# Shaping a minibinder against an Ideonella DUF3617 protein

The target was a DUF3617 domain-containing protein from an unclassified Ideonella. Its binding site spanned strands rich in aromatic and aliphatic side chains, a methionine-rich helical region, and loops bearing many charged residues.

Target sequence: MTSPRKVKAMNTGMRIAAASLLLGAVVGVQAQKLSPGLWENTTSMKTADGKMEAAMAQAQAQMASLPPEQRKMMQDMMAKQGVALGDKGNSIRICLSKEQVERDEIPQEAGQCTRQSMTRSGNTMKFKFACTGERPTTGEGEYTLVSDKAYTGRTVVNTTAKGKTEQMTMTVSGKWLSADCGTLKPRP

The starting minibinder had 68 residues and met this site with two helices.

Starting sequence: MKSIDKEILFAFYFNIENNIEILKVMKMILKPTSGDDEDGYEAYEPLDEAEKFLKSIKDSAIELYKEE

A model of the two together, with the target as the first chain:
């Protein structure tokens, strides 16, 4: 008469699921150094007056107008620096050494620029700064460490000179390509 | 400084240095050794000003979490 309900068998499944959840909690520590190796950084620099874009277009036009042998020499020199100019932005390939990543050095003294504010949410930092000198400047940045193999960033600066304000916007997407840097050497 | 803050700052300065190197190459293209290329010289100034500015940022600390 008594039909054993299978309700008590359900407890076995919960134990297994609970154990899996505990393993997931360990992943919360995410602060990672950038990986050593070959990085490709795709950048864009723009100015509100369009002069930066015009300068880039002029550089590409001058490259295209060179005789083929001279153009190849210039392209080879650019490649030794890791630099490529392109329609969607400029790129640079850089070798980060294990030593550079492990030293993890950033500037320690204020210099001409001082911090105005900083906030961080997870792996994204927003900050503002001001620089003194002949061309007083204010700037802000928003940078995200996506992983040890990727970062993104945006920097906006406003410079005032002789009563005129100029604004420059820089964006970047950085990607790790390889542990092997090929012919590129770490910069000093 | 918290470890994550230092790593994000490292990425910021890494990008600043990368942009300086790109600007140096662009200036080299626009400064022909033989030339009175007026368009090349006009375009040179914005690149030179940007490089000077980025160099000043590169050498300046931006403190990110110093508590009072």
């Amino acid at each position: 008469m008594t039909s054993p309900r299978k309700v008590k068998a359900m407890n076995t499944g919960m134990r297994i699921a609970a154990a899996s959840l505990l393993l997931g909690a360990v992943v919360g520590v995410q602060a990672q150094k950038l990986s050593p190796g070959l990085w490709e950084n795709t950048t864009s620099m723009k100015t509100a007056d369009g002069k930066m874009e015009a300068a880039m277009a002029q550089a590409q036009a001058q490259m295209a107008s060179l005789p083929p042998e001279q153009r190849k020499m210039m392209q080879d020199m650019m490649a030794k620096q890791g630099v490529a100019l392109g329609d969607k932005g400029n790129s640079i390939r850089i070798c980060l050494s294990k030593e550079q990543v492990e030293r993890d050095e950033i500037p320690q003294e204020a210099g001409q620029c001082t911090r105005q504010s900083m906030t961080r949410s997870g792996n994204t930092m927003k900050f503002k700064f001001a620089c003194t000198g002949e061309r007083p400047t204010t700037g802000e940045g928003e940078y995200t460490l996506v992983s040890d193999k990727a970062y993104t960033g945006r920097t906006v600066v406003n410079t005032t000179a002789k009563g005129k304000t100029e604004q420059m916007t820089m964006t970047v997407s950085g990607k790790w390509l390889s542990a092997d840097c090929g012919t590129l050497k770490p910069r000093p | 400084m918290k470890s994550i803050d230092k790593e994000i700052l490292f990425a910021f300065y890494f990008n600043i240095e990368n942009n300086i190197e790109i600007l140096k190459v662009m200036k080299m293209i626009l400064k022909p050794t033989s030339g009175d290329d007026e368009d090349g010289y006009e375009a040179y100034e914005p690149l030179d000003e940007a490089e000077k500015f980025l160099k000043s940022i590169k050498d300046s600390a931006i403190e990110l979490y110093k508590e009072e």

Every structure described here, and every gain, loss or neutral effect, was estimated by computation rather than measured. Each candidate was made from the best design so far, called the current lead, and its changes were carried forward only if it ranked better than that lead.

## Along both helices

Candidate 1, E7R+L47I+S60L, ranked worse than the starting design. Binder E7 had formed a salt bridge with target K33 while lying near the like-charged target D104, and arginine ended both interactions. Binder I47 touched target M52 and A55, as leucine had. At position 60 in helix 2, leucine reached target F127 and F129 but gave up serine's hydrogen bond to the backbone of target Q112. The added hydrophobic contact may not have repaid the polar losses.

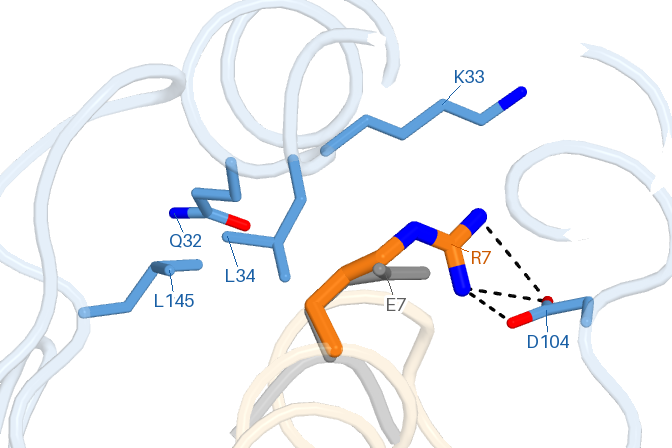
The E7R change near target Q32, K33 and D104, with the old side chain in gray, the new one in orange and target residues in blue. These views use one predicted model apiece and draw its polar contacts as dashes; the text counts only contacts that most of the models share.

For candidate 2, N18S+N19M+A61V, the predicted effect was neutral. Midway along helix 1, S18 exchanged contact with target I92 for a hydrogen bond to target N41, while the longer, nonpolar M19 added target M170 to its neighbors. In helix 2, V61 lost alanine's contacts with target P107 and Q108 and its backbone hydrogen bond to target E109. Gains on one helix may have offset losses on the other.

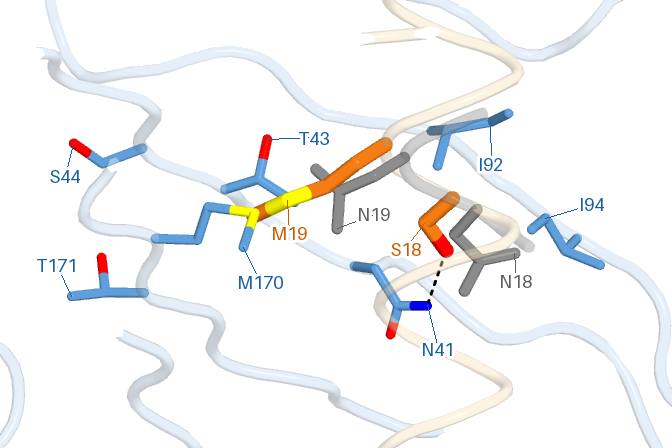
N19M and N18S beside target N41, T43, I92 and M170.

Candidate 3 combined I4L+E63K+L64Q and ranked about level with the current lead. Binder L4 stayed against target R120 and added target N123. In helix 2, K63 lost a backbone hydrogen bond to target R115, and the polar Q64 left target M118 and M125 to lie against target T114 and R115.

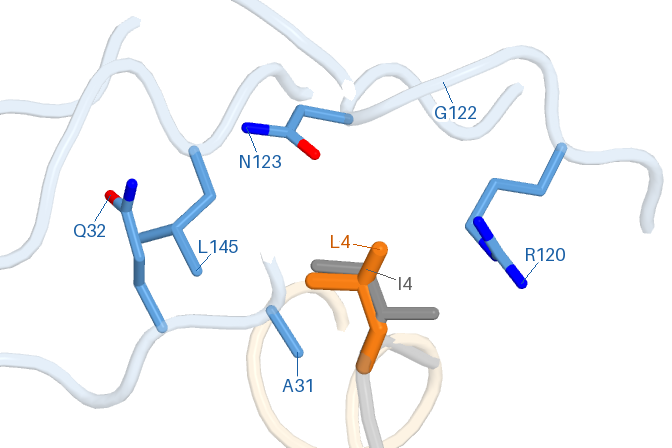
I4L with target R120, N123 and L145.

Candidate 4, E7L+N15D+D37K, was expected neither to help nor to hurt. Binder L7 traded the salt bridge with target K33 for nonpolar contact with target L145. Binder D15, similar in shape to asparagine, preserved the hydrogen bond to target Y143. Loop position 37 had only grazed target Q62, so reversing its charge put little at stake.

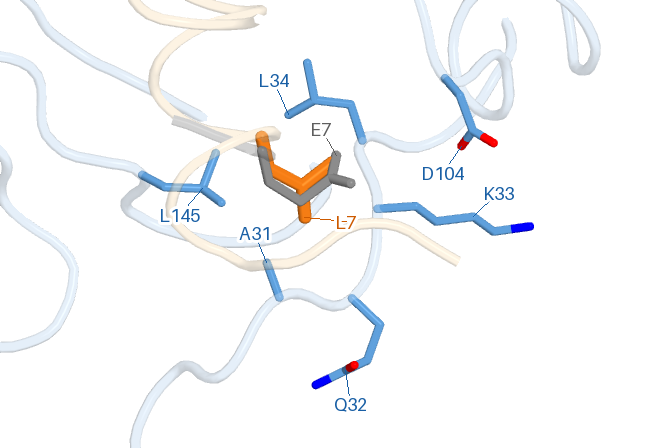
E7L among target Q32, K33, D104 and L145.

## Helix 2 and the target's aromatic strands

Candidate 5, E63A+E67S+E68I, was predicted to stabilize the complex and became the current lead. Binder E67 and E68 had made no lasting contact, whereas S67 hydrogen-bonded to target R115 and I68 rested on target M118. Position 63 gave up its backbone hydrogen bond to target R115 and settled against target C113. At the other end of the binder, K2 and E7 gained hydrogen bonds to the backbone of target Q100 and L34, respectively.

Glutamate is costly to remove from water, so uncharged replacements plausibly let the binder's tail lie closer to the target. No one of these changes could be credited alone.

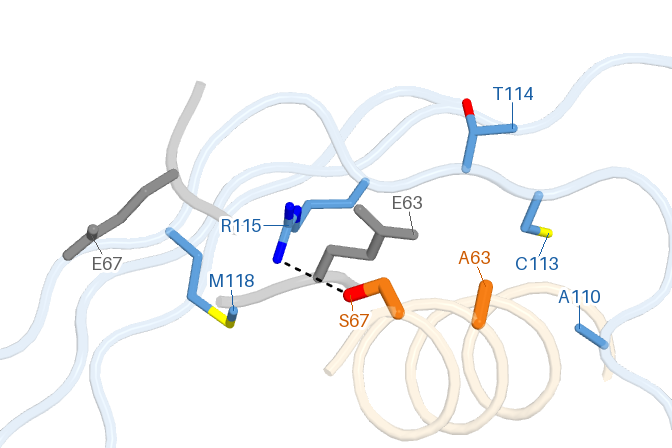
E63A and E67S near target C113, R115 and M118, with the old binder laid onto the new pose.

The predicted effect of candidate 6, I57Y+S60E+K66E, was strongly negative. Binder Y57 spread from target V157 onto target F129 and T155, and binder E60 placed a charge against the nonpolar target C113 and F129. Binder E66 lost lysine's hydrogen bond to the backbone of target Q108 and sat close to the acidic target E105. Crowding, charge burial and repulsion could each have contributed.

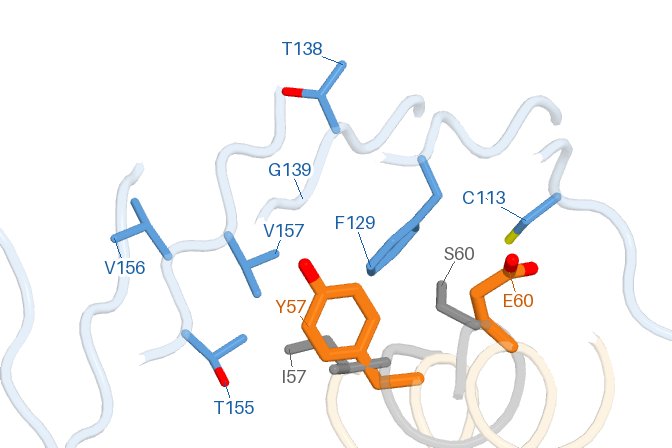
I57Y and S60E facing target C113, F129, T155 and V157.

Candidate 7, D5E+F12W+A43R, left the ranking essentially unchanged. Binder E5 retained the salt bridge with target R120. Binder W12 stayed among target F127, F129 and Y143 and hydrogen-bonded to target T155, suggesting that this aromatic patch had room for a larger ring. Binder R43 exchanged contact with target A55 for a hydrogen bond to target Q62.

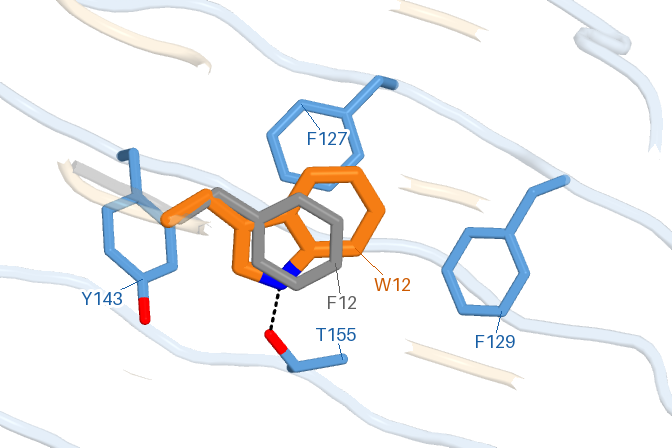
F12W amid target F127, F129, Y143 and T155.

Candidate 8, K2D+I57H+S60I, ranked lower. Binder K2 had hydrogen-bonded to the backbone of target Q100, V101 and R103; aspartate, which cannot donate to carbonyl oxygens, made no persistent contact. Binder H57 lost its hold on target V157, while binder I60 added target C131. Position 60 had again been enlarged in a poorer candidate, which suggested limited space, although the accompanying losses could also have explained the result.

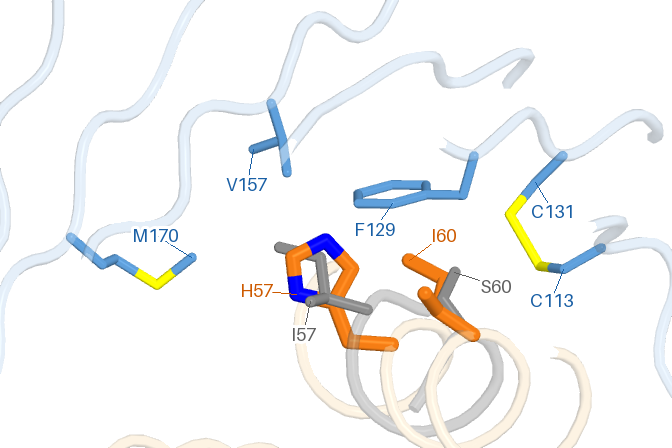
S60I and I57H near target C113, F129, C131 and V157.

## Helix 1 and the flanking loops

With E7K+D39G+I62F, candidate 9 ranked about the same as the current lead. Binder K7 formed a salt bridge with target D104 and a hydrogen bond to the backbone of target V101. These may have compensated for binder K2, which lost its bonds to the same region. Position 39 remained peripheral, and binder F62 lay along target I106, P107 and Q108.

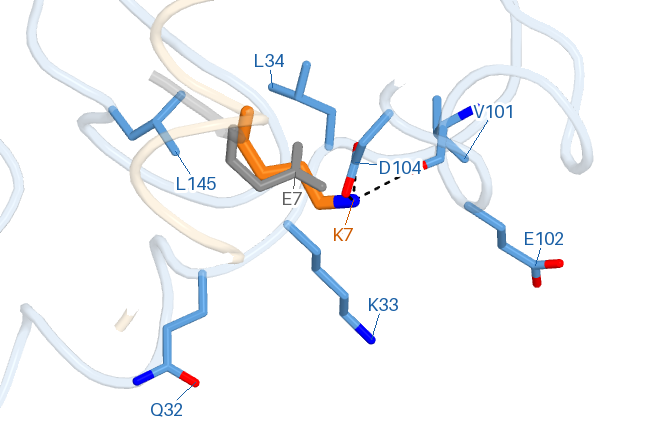
E7K beside target K33, V101, D104 and L145.

Candidate 10, I8L+N19A+F53T, had no clear predicted effect. Binder L8 extended its contacts to target T144 and L145, while binder A19 lost a hydrogen bond to target T43. The smaller T53 in helix 2 released target T137 and T159 but hydrogen-bonded to target R135. An aromatic ring there appeared dispensable in this combination.

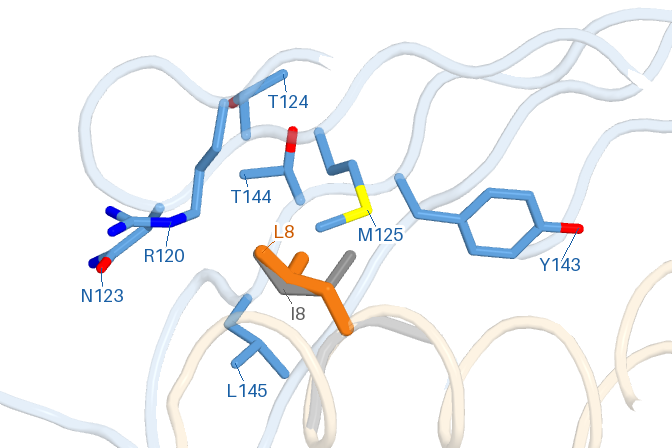
I8L with target R120, M125, Y143 and L145.

Candidate 11, F12Y+E21S+S67N, ranked neither higher nor lower. Binder Y12 kept target F127 and Y143 but lost target F129 and T155. Binder S21 replaced a salt bridge to target R187 with a hydrogen bond, and binder N67 disengaged from target R115. The contacts did not readily explain why these losses cost so little, but the result cast doubt on S67 as the sole source of the earlier gain.

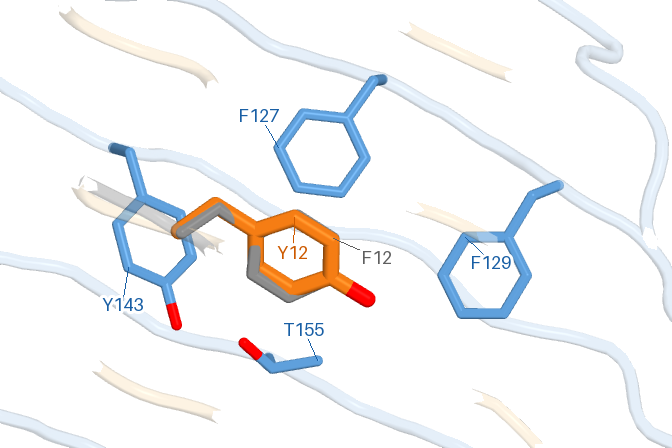
F12Y next to target F127, F129, Y143 and T155.

The changes in candidate 12, K2I+V25A+A63K, were expected to hurt. Binder I2 touched target E102, but its hydrocarbon side chain could not reproduce lysine's hydrogen bonds. The shortened A25 in helix 1 lost target Q81, and binder K63 left target C113 for a hydrogen bond to the backbone of target G111. Losing the lysine at position 2 was a plausible cause, though reduced packing may have shared in it.

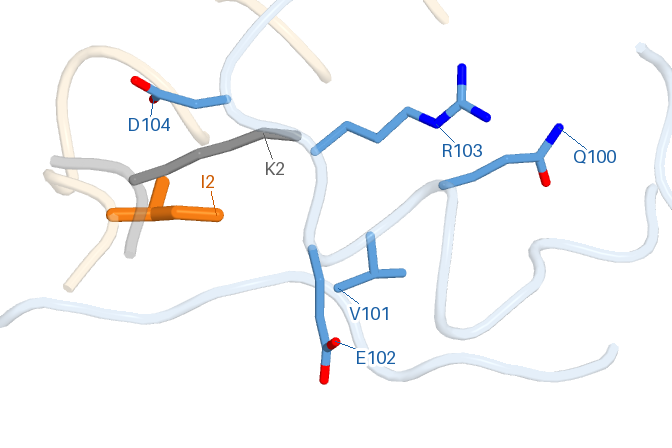
K2I near target Q100, V101, E102 and R103.

Candidate 13, A11S+A43D+L54V, was predicted to leave the stability of the complex much as it was. Binder S11 was still small enough to sit against target Y151. In helix 2, D43 lost target A55 and Q58, while V54 shifted from target M170 to M168. Binder M26 and I57 picked up target A55 and M170, respectively, perhaps covering the vacated surface.

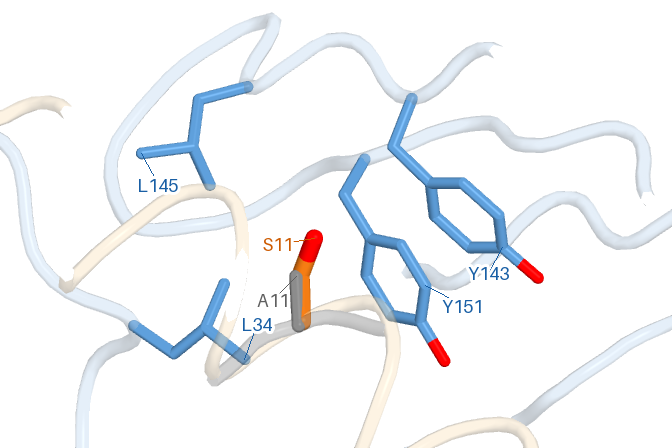
A11S among target L34, Y143, L145 and Y151.

For candidate 14, M1I+E7Y+K66Y, the predicted effect was neutral. Binder position 1 stayed at the fringe of the interface. Binder Y7 lay against target L34 and V101 and hydrogen-bonded to the backbone of the latter in place of the former. Binder Y66 kept the bond to the backbone of target I106, and its broad ring may have made up for the lost bond to target Q108.

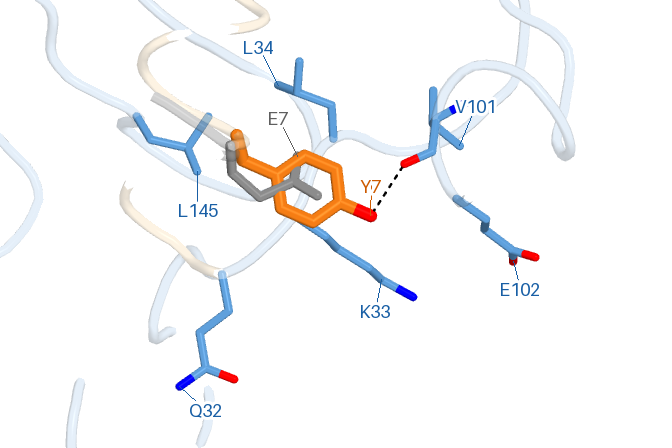
E7Y alongside target Q32, K33, L34 and V101.

Candidate 15, I4N+Y13F+D59E, was predicted to destabilize the complex. Binder N4 gave up contact with target R120 for hydrogen bonds to target N123 and the backbone of target Q32. Binder F13 no longer held target I106, and binder E59 lost target A110. The unchanged binder K2 also lost its hydrogen bonds to the target backbone, and the new polar contacts apparently did not cover the combined loss.

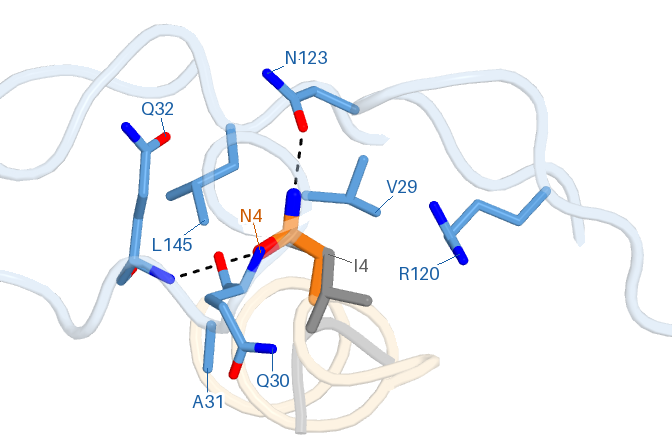
I4N near target Q32, R120 and N123.

## Nonpolar contacts across the site

Candidate 16, I4L+P46E+I57V, ranked higher and became the current lead. Binder L4 kept target R120 but lost target N123. Binder E46 added target M52 and A55 to proline's contact with target K51, despite approaching the acidic target D49 and E166. Binder V57 touched target F129 as well as V157.

Removing a proline may have regularized helix 2, and valine may have fitted the strands more neatly. I4L had already appeared in a neutral candidate, which pointed tentatively toward the other two changes without separating them.

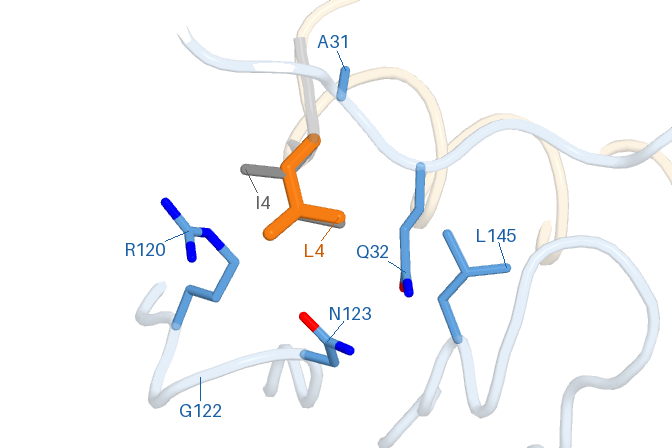
I4L beside target Q32, R120 and N123.

Candidate 17, F14I+D59K+K66L, ranked on a par with the new lead. Binder F14 had nestled among target W39, I94, L96 and Y151, whereas isoleucine only skimmed that surface. Binder K59 lost target C113, and binder L66 lost the hydrogen bonds to the backbone of target I106 and Q108. Some contacts appeared elsewhere, but they did not clearly account for this tolerance.

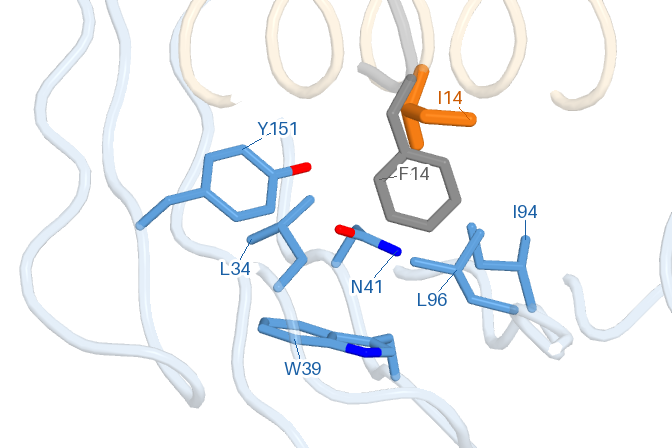
F14I facing target W39, I94, L96 and Y151.

Candidate 18, F10T+V25W+I62V, made no appreciable difference to the ranking. Binder T10 kept target L34 but lost target L96, and binder V62 retained isoleucine's loop contacts. Binder W25 reached target M74, M77 and M78, whose flexible side chains could accommodate a large ring. That added burial may have balanced the loss at position 10.

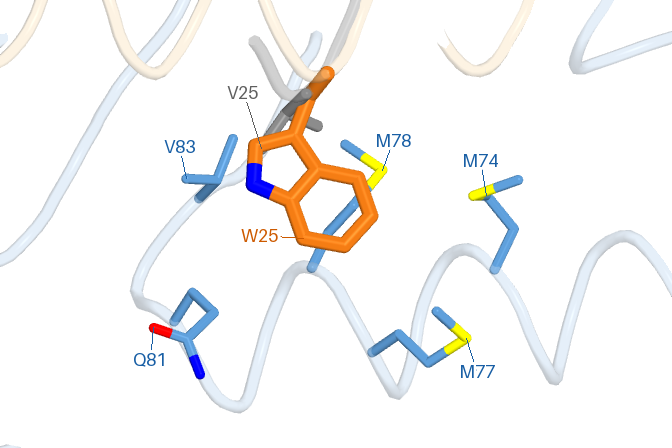
V25W with target M74, M77, M78, Q81 and V83.

## The interface as a whole

Candidate 16 was the best design overall. It carried I4L+P46E+I57V+E63A+E67S+E68I, ranked far better than the start, and had a confidently predicted interface.

Final sequence: MKSLDKEILFAFYFNIENNIEILKVMKMILKPTSGDDEDGYEAYEELDEAEKFLKSVKDSAIALYKSI

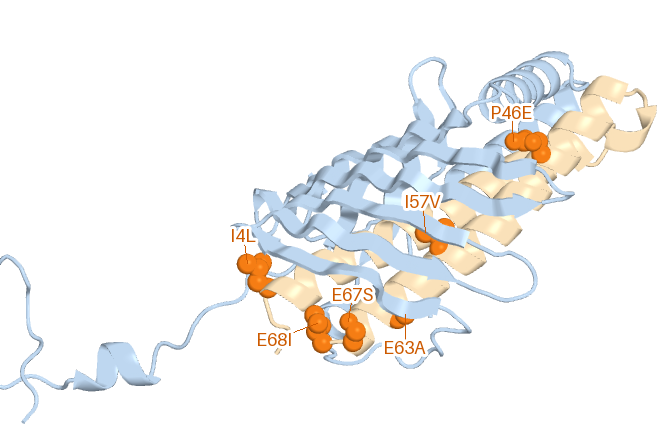
The final complex, with the target in pale blue, the binder in pale orange and side chains that differ from the start as orange spheres.

The predictions favored a long, largely hydrophobic face on helix 1. Binder I8, L9, F10, F12 and F14 covered the strands around target M125, F127, Y143 and L96, while binder I22, V25, M26 and I29 continued toward the methionine-rich helices. Side-chain size was negotiable at positions 10, 14 and 25, and position 12 accepted each aromatic tried. Polar contacts accompanied this face: an acid at position 5 for target R120, a hydrogen-bonding group at 15 for target Y143, and lysine at 2 for the target backbone.

On helix 2, the predictions favored a compact nonpolar residue at 57, a small serine at 60, glutamate over proline at 46, and uncharged residues at 63, 67 and the terminal position 68, near target C113, R115 and M118. They disfavored candidates with larger or acidic residues at 60, rings at 57, an acid at 66 beside target E105, asparagine at 4, or a replacement for lysine at 2. Because every change came in a group, each of these preferences remained an inference about what to keep and what to avoid.